The target is beta-microseminoprotein, a small, disulfide-rich secreted protein, here from a laurasiatherian mammal. Its site is built around a strand near the N-terminus, together with neighboring strands and loops, and the binder is a nanobody.

Target sequence: MKFLLGTLVVLATFVTLCNSQCYFIPNQSLKPNECQDLKGVSHPLNSVWKTKDCEECTCGQNAISCCNTAAIPTGYDTNKCQKILNKKTCTYTVVEKKDPGKTCDVTGWVL

Starting nanobody: EVQLQASGGGFVQPGGSLRLSCAASGYTDNFFAMGWFRQAPGKEREFVSAISWNSGGTTYYADSVKGRFTISRDNSKNTVYLQMNSLRAEDTATYYCAPGFPIRGGRLVFDSDYWGQGTQVTVSS

Predicted structure:
Amino acid sequence: MKFLLGTLVVLATFVTLCNSQCYFIPNQSLKPNECQDLKGVSHPLNSVWKTKDCEECTCGQNAISCCNTAAIPTGYDTNKCQKILNKKTCTYTVVEKKDPGKTCDVTGWVL
Amino acid sequence: EVQLQASGGGFVQPGGSLRLSCAASGYTDNFFAMGWFRQAPGKEREFVSAISWNSGGTTYYADSVKGRFTISRDNSKNTVYLQMNSLRAEDTATYYCAPGFPIRGGRLVFDSDYWGQGTQVTVSS
């Protein structure tokens, strides 16, 4: 069964870099087991929550960290196509500018 | 356009010391603070220390480094240093520096978009 070793290997994969867009807010509160977010809401240590802007936030012992959760498409024809963010699912789709009902090929994504 | 360069990493035995430097080029007058972050393989990025330019030069430390690490600033050169003493194996990571910007309530935000390549610290016997 040597023919199985002749299978074409297509290396068209894009490796997503672990370079998430994040921001950090050091804790300035004296309460050691919680974080206060920018709206004044308290979150327990190690809790995780999502924002309306497709961010996932975590209360760490020393800082709040918030990271983007919507992977951003990078490999498409920007002249003919546009990206559209669905904030309910936190996903981008790439569609034709002239006909948003038609999707475009995307060859790369970054988070 | 800001470029942050962390340097001074290396290999050191447990209990040893290293001094990291963070130098900024570009329009550093817009910075309110400078912070250190680190990431070990397979772990999430974590806050280490920060120093602000505001009244008194307020310093911040993660609990895990308090008493072992000291952050300082060169007043005239927009360079921040992290003196790391009593190093442990769990301090092994890539160390990054990031600018701090003011937000409401006197709080600071540190944005990972400004991070450079970082500097590797390896604590091993």
């Amino acid at each position: 069964m040597k023919f199985l070793l002749g299978t074409l290997v297509v290396l068209a994969t894009f490796v997503t870099l672990c370079n998430s867009q994040c921001y950090f807010i050091p804790n300035q509160s004296l309460k050691p087991n919680e974080c206060q977010d920018l709206k004044g809401v308290s979150h327990p240590l190690n809790s995780v929550w999502k924002t309306k802007d497709c961010e996932e936030c975590t209360c760490g012992q020393n800082a709040i960290s918030c990271c983007n959760t919507a992977a951003i498409p990078t490999g498409y024809d920007t002249n003919k196509c546009q990206k559209i963010l669905n904030k309910k699912t936190c996903t981008y789709t790439v569609v034709e500018k002239k006909d948003p009902g038609k999707t475009c090929d995307v060859t790369g994504w970054v988070l | 356009e800001v470029q942050l360069q962390a340097s001074g990493g290396g290999f050191v035995q447990p209990g040893g010391s290293l001094r990291l430097s963070c130098a900024a080029s570009g329009y550093t007058d817009n910075f309110f603070a400078m912070g250190w972050f680190r990431q070990a393989p397979g772990k999430e990025r974590e806050f280490v220390s920060a120093i602000s330019w505001n009244s008194g030069g307020t310093t911040y430390y993660a609990d895990s480094v308090k008493g072992r690490f000291t952050i300082s600033r060169d007043n005239s050169k927009n360079t921040v240093y992290l003196q790391m003493n009593s190093l442990r194996a769990e301090d092994t990571a890539t160390y990054y520096c990031a600018p701090g910007f003011p937000i409401r309530g006197g709080r600071l935000v540190f944005d990972s978009d400004y991070w450079g390549q970082g500097t590797q610290v390896t604590v091993s016997s």

Numbering runs sequentially along each chain, without an antibody scheme. At the start, the nanobody's CDR3 lies along target strand C22 to P26, while its framework reaches target F24, P26, Q28 and N62. All structures and binding effects here are computed, not measured at the bench. Substitutions are always in the nanobody, and each design is compared with the template, meaning the best design so far.

## Design 1: F110M

F110M is a predicted loss for binding. In the template, CDR3 residue F110 pairs its backbone with target F24 and rests its ring on target P26. The variant cannot be docked reliably, so its contacts are unknown. Methionine is hydrophobic too, but probably too flexible to replace a flat ring against proline.

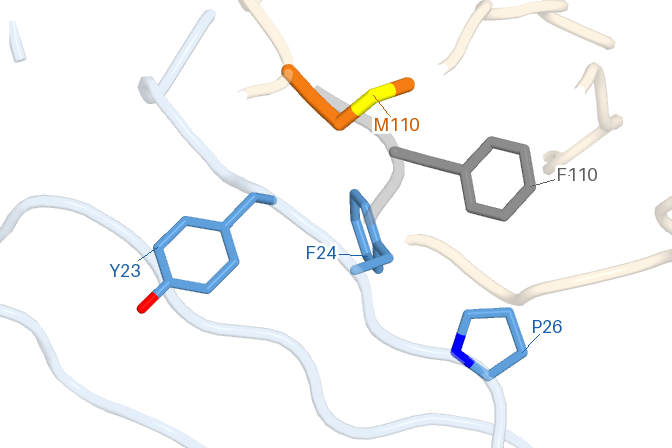
F110M overlaid on the template's pose near target Y23, F24 and P26, with the old side chain gray, the new one orange and target residues blue. Throughout, dashed lines are the polar contacts of just the one model drawn; the description keeps to bonds found in a majority of the models.

## Design 2: G57S

The computed effect of G57S on binding is strongly detrimental. G57, in CDR2, has no consistent contact with the target, so contacts don't explain why the modelled complex becomes uncertain. The loop may need a backbone shape that glycine adopts more easily.

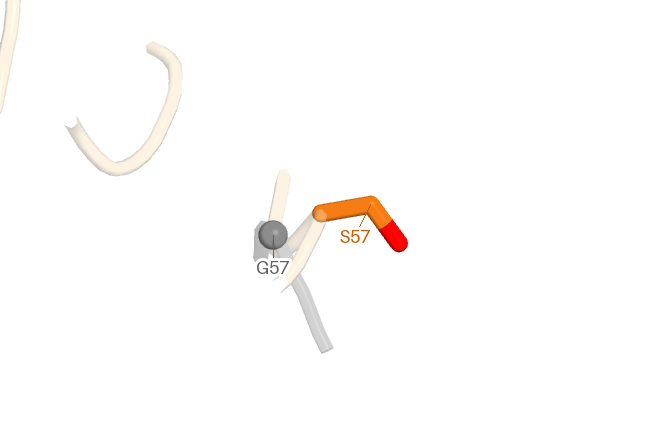
G57S overlaid on the template's pose, with no target residue close enough to draw.

## Design 3: L108Y

What L108Y does, according to the model, is reduce binding. CDR3 residue L108 only grazes target F24, I25 and P26, and no dependable pose emerges with tyrosine. A larger ring may be hard to fit into this part of the loop.

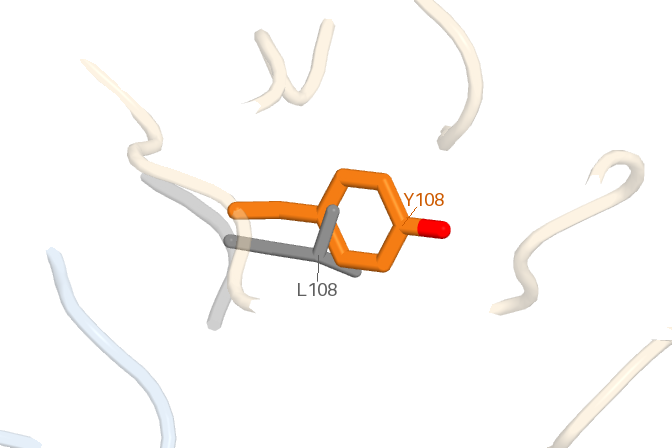
L108Y overlaid on the template's pose, with no target residue near enough to show.

## Design 4: F110D

The F110D change is predicted to hurt binding badly, and leaves the docking unresolved. Aspartate could in principle keep the backbone bond to target F24, but it puts a small, charged group where a ring covered target P26, presumably a poor trade.

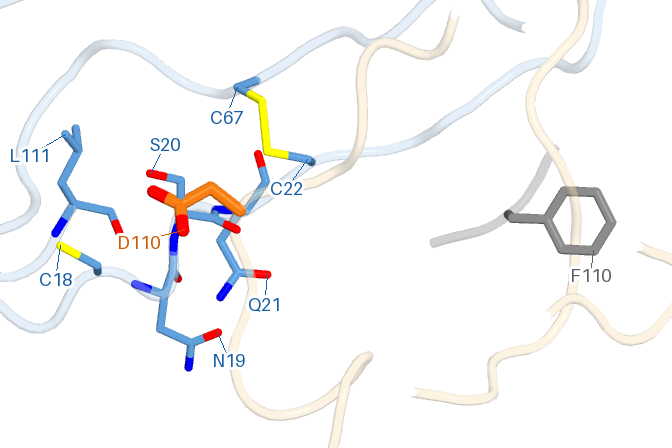
F110D overlaid on the template's pose, with target C18 through C22, C67 and L111.

## Design 5: F110Y

Think of F110Y as a major downgrade to predicted binding. Tyrosine retains the ring that meets target P26, yet the model cannot settle on a complex. Aromaticity alone seems insufficient: the added hydroxyl may lack room or a hydrogen-bonding partner.

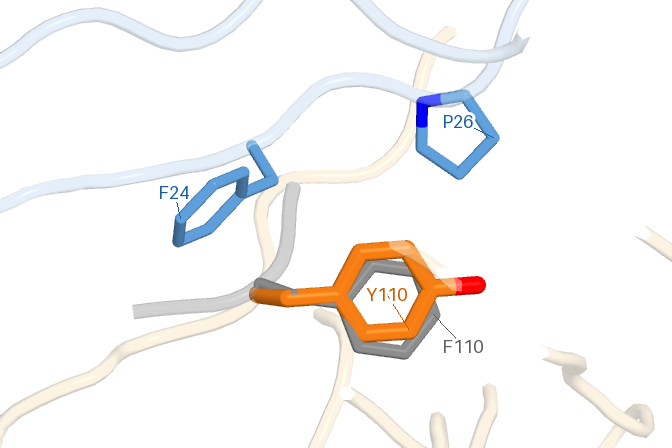
F110Y overlaid on the template's pose, beside target F24 and P26.

## Design 6: L108G

In the model, the L108G variant looks like a worse binder than the template, with no trustworthy pose. Since both enlarging and removing this side chain cost something despite its faint target contact, leucine may help hold CDR3 in shape.

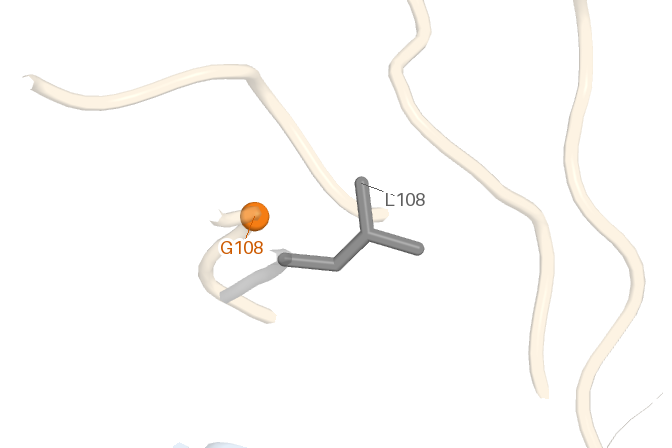
L108G overlaid on the template's pose, with no target residue in drawing range.

## Design 7: V109P

V109P is a computed loss for binding. CDR3 residue V109 sits against target Y23 and I25, and the proline variant has no clear placement. Proline restricts the backbone and lacks an amide hydrogen, which could distort the pairing of neighboring F110 with the target strand.

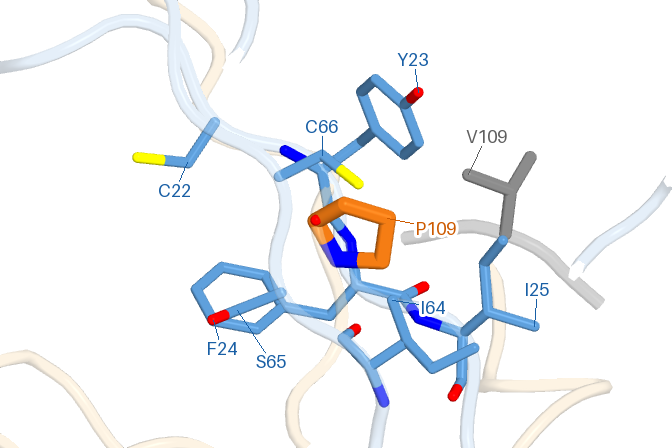
V109P overlaid on the template's pose, with target C22 through I25 and I64 through C66.

## Design 8: V109T

The predicted effect of V109T on binding is severely detrimental, and the pose is again uncertain. Threonine has nearly valine's shape but swaps a methyl for a hydroxyl. That suggests the patch at target Y23 and I25 needs a nonpolar partner.

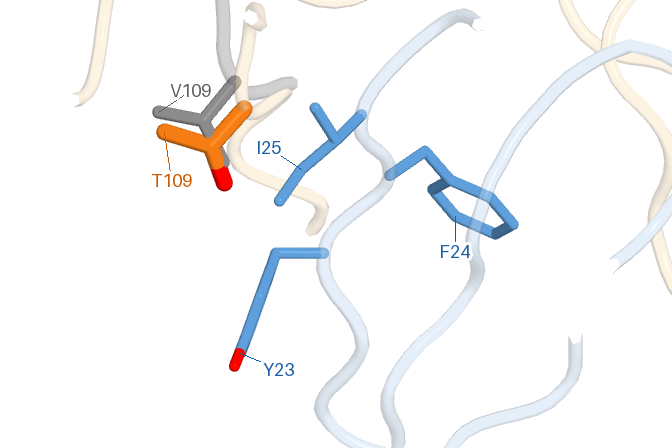
V109T overlaid on the template's pose, near target Y23, F24 and I25.

## Design 9: D111R

What D111R does, basically, is boost predicted binding. In CDR3, D111 brushes target C22 and Y23, and arginine does the same while also skimming target Q21. Nanobody R45 loses its hydrogen bond to the target S20 backbone, and nanobody D113 loses its bond to target Q21. The contacts don't account for the gain, though the charge reversal may contribute. This becomes the template.

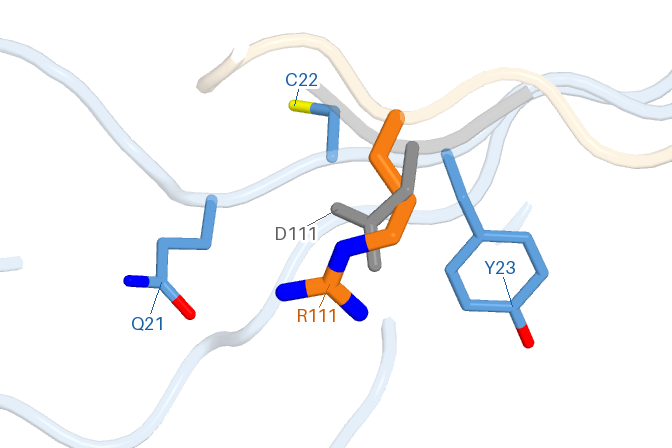
D111R beside target Q21, C22 and Y23.

## Design 10: G105M+R107G+L108P+V109T

The G105M+R107G+L108P+V109T change hurts modelled binding greatly and yields no credible pose. Among these CDR3 residues, G105 and L108 touch the target lightly, and V109 leans on target Y23. R107 lies against target I25, Q28 and L38 and hydrogen-bonds to the backbone of target Q36 and D37, which glycine cannot reach. V109T was already costly alone, but the blame can't be divided.

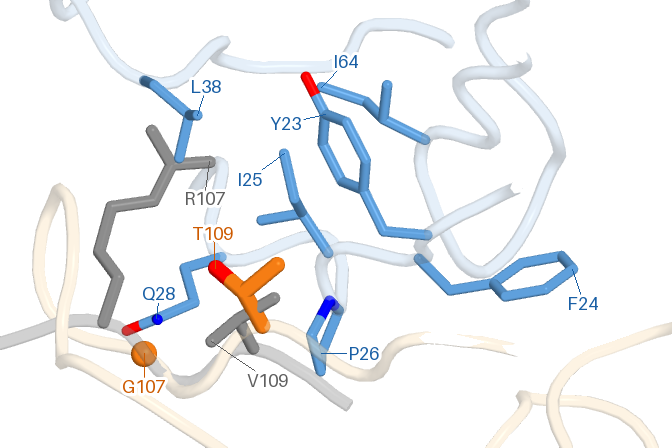
R107G and V109T, with target Y23 through P26, Q28, L38 and I64.

## Design 11: F110Y

Think of F110Y, now on the D111R template, as another steep downgrade to expected binding. F110 still pairs with target F24 and covers target P26, and tyrosine again leaves the complex undefined. The apparent intolerance of the hydroxyl holds in both backgrounds.

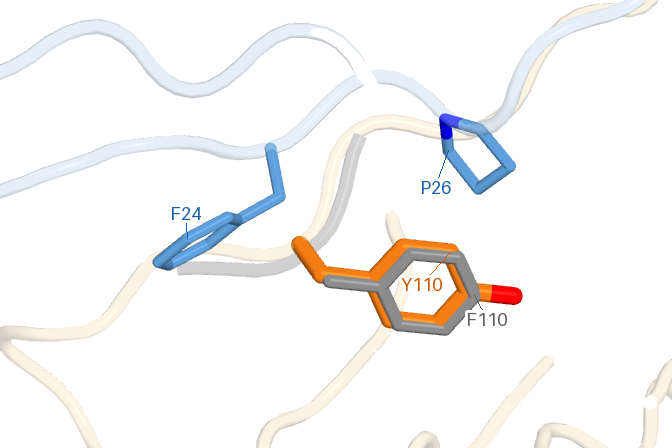
F110Y next to target F24 and P26.

## Design 12: D113Y

The D113Y variant looks like a better binder than the template in the prediction. Both old and new side chains at this CDR3 position only brush target Q21. Elsewhere, nanobody R45 gains packing on target C22 and nanobody D63 a hydrogen bond to target Q61, while nanobody F47 loses contact with target N62. The benefit may be indirect, from a small shift in seating or one less negative charge. D113Y joins the template.

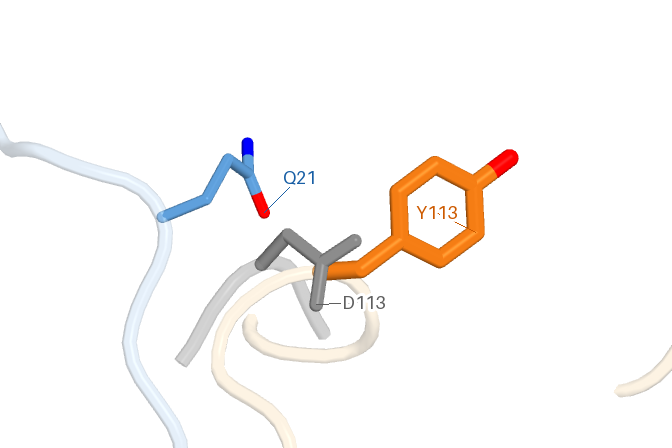
D113Y beside target Q21.

## Design 13: W53K

W53K is predicted to be roughly binding-neutral. Neither tryptophan nor lysine at this CDR2 position makes lasting target contact, which fits the indifference, although nanobody R45 picks up packing on target F24. The template keeps W53.

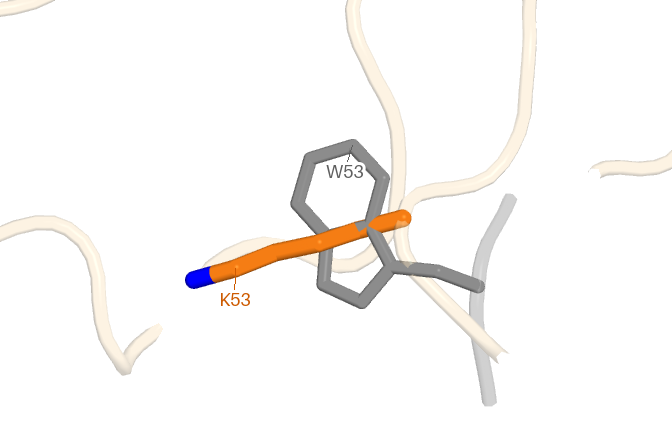
W53K, with no target residue close enough to draw.

## Design 14: R107Y

The modelled effect of R107Y on binding is heavily detrimental. Tyrosine preserves the packing on target I25 and Q28 and still hydrogen-bonds to target Q36, but no longer to its backbone. Nanobody Y60 gains contact with target Q28, while nanobody I103 leaves target I25. Arginine's long, positively charged side chain is well suited to backbone carbonyls, and a phenol is probably a poor stand-in.

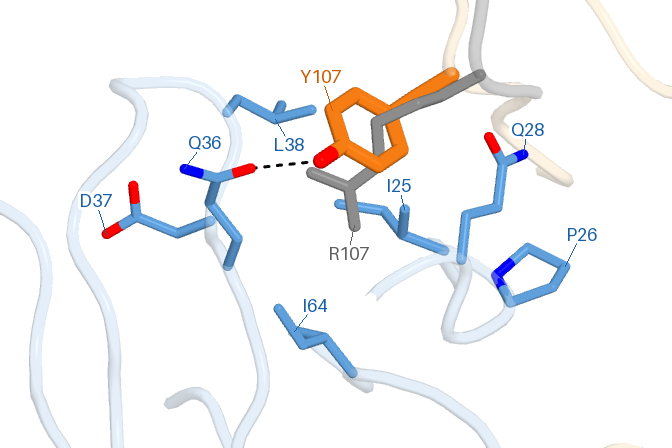
R107Y among target I25, P26, Q28, Q36, D37, L38 and I64.

## Design 15: N30S+F31I+G100A+S112T

What N30S+F31I+G100A+S112T does is boost computed binding. Positions 30 and 31 in CDR1 and 100 in CDR3 make no stable target contact before or after. T112, in CDR3, keeps serine's packing and hydrogen bonds with target C22 and adds packing on target F24, plausibly through its extra methyl.

Nanobody Y60 also gains a hydrogen bond and packing with target Q28, and nanobody L108 settles on target P26. Meanwhile nanobody R45 leaves target C22, and nanobody I103 and R107 leave target I25. No single substitution can be credited, and all four enter the template.

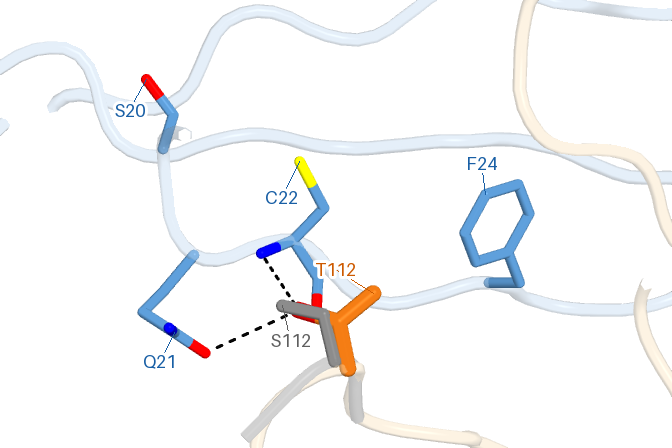
S112T with target S20, Q21, C22 and F24.

## Design 16: I103L+R107A+L108I+F110V

The I103L+R107A+L108I+F110V change is expected to hurt binding sharply, and no reliable pose results. I103 only skims target L38, but R107 hydrogen-bonds to target Q28 and the Q36 and D37 backbone, and L108 and F110 both rest on target P26. Shortening R107 and removing the F110 ring are likely culprits, though this design cannot separate the effects.

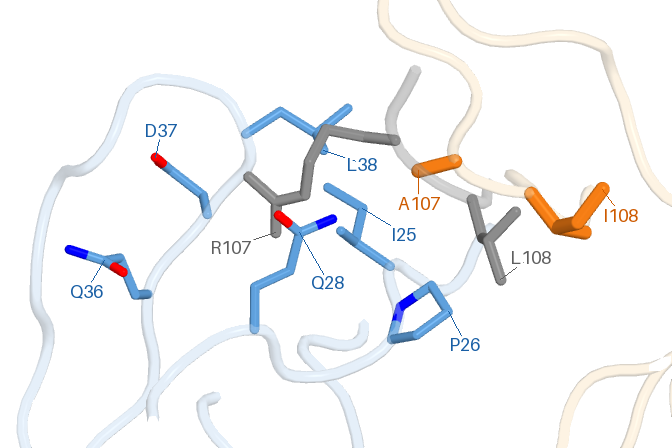
R107A and L108I near target I25, P26, Q28, Q36, D37 and L38.

## Design 17: G106Y+V109F+F110I+R111K

Think of G106Y+V109F+F110I+R111K as a large downgrade to predicted binding, with the docking left in doubt. In the template, G106 grazes target Q28, V109 meets target Y23 and L38, F110 covers target P26, and R111 lies on target Y23. Extra bulk at 106 and 109 could crowd the interface while 110 loses its ring, but none of these is tested alone.

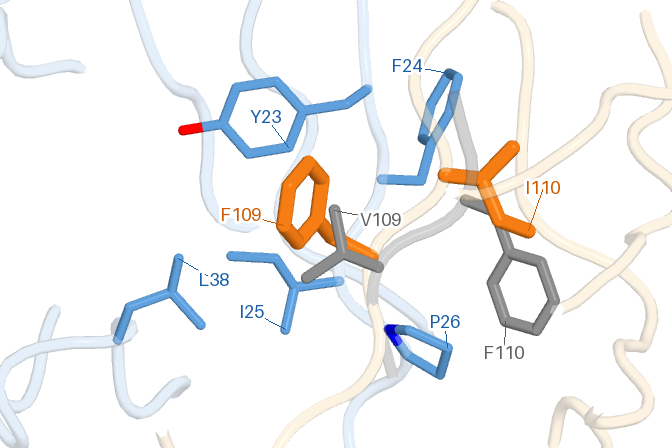
V109F and F110I with target Y23 through P26 and L38.

## Design 18: Y113S

In the model, the Y113S variant looks like neither a better nor a worse binder than the template. Serine gives up tyrosine's faint contact with target Q21 at no clear cost. This suggests D113Y helped more by removing aspartate than by adding a ring. The template keeps Y113.

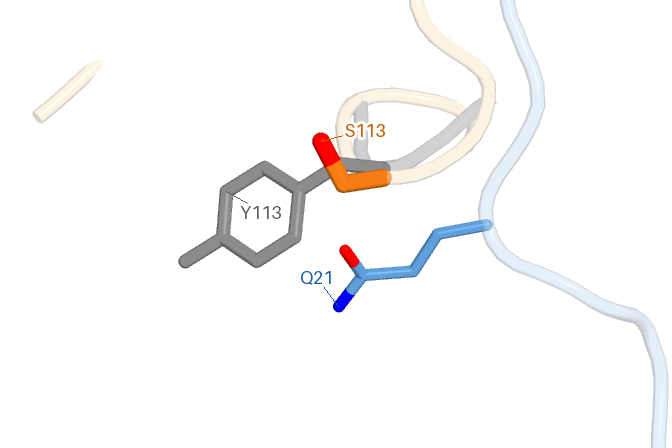
Y113S near target Q21.

## What this target wants

The best design overall is design 15, carrying N30S+F31I+G100A+D111R+S112T+D113Y. It is predicted to bind far better than the start, although its modelled interface is only moderately confident.

Final nanobody: EVQLQASGGGFVQPGGSLRLSCAASGYTDSIFAMGWFRQAPGKEREFVSAISWNSGGTTYYADSVKGRFTISRDNSKNTVYLQMNSLRAEDTATYYCAPAFPIRGGRLVFRTYYWGQGTQVTVSS

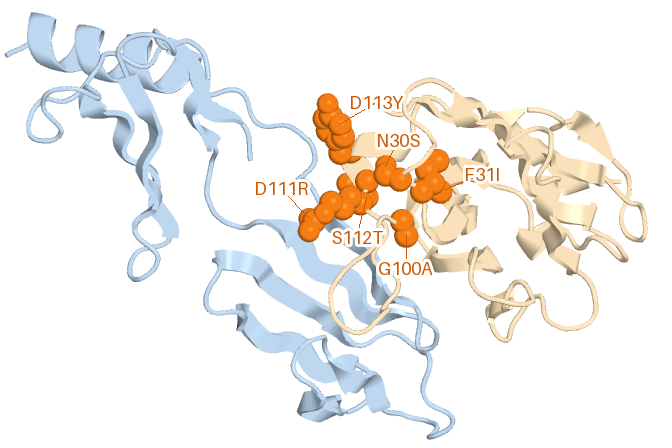
The whole final complex, with the target pale blue, the nanobody pale orange and side chains that differ from the start as orange spheres.

The predictions favor a CDR3 that pairs its backbone with target F24 and C22 through nanobody positions 110 and 112. They favor phenylalanine at 110 and leucine at 108 against target P26, nonpolar valine at 109 against target Y23 and L38, and arginine at 107 to reach the target Q36 and D37 backbone. A small hydroxyl-bearing residue suits 112, with threonine in the best design. Arginine is preferred to aspartate at 111, and tyrosine or serine serves at 113.

The framework completes the modelled interface, though these positions were never varied: nanobody F37 and W115 meet target F24, F47 meets target P26, Y60 meets target Q28, and A62 and D63 meet the target's Q61–N62 loop.

The predictions argue against aspartate at nanobody 111 and 113, added hydroxyls at 109 and 110, proline at 109, resizing L108, and replacing R107 or the F110 ring. They also favor keeping nanobody G57, even though it makes no steady contact with the target.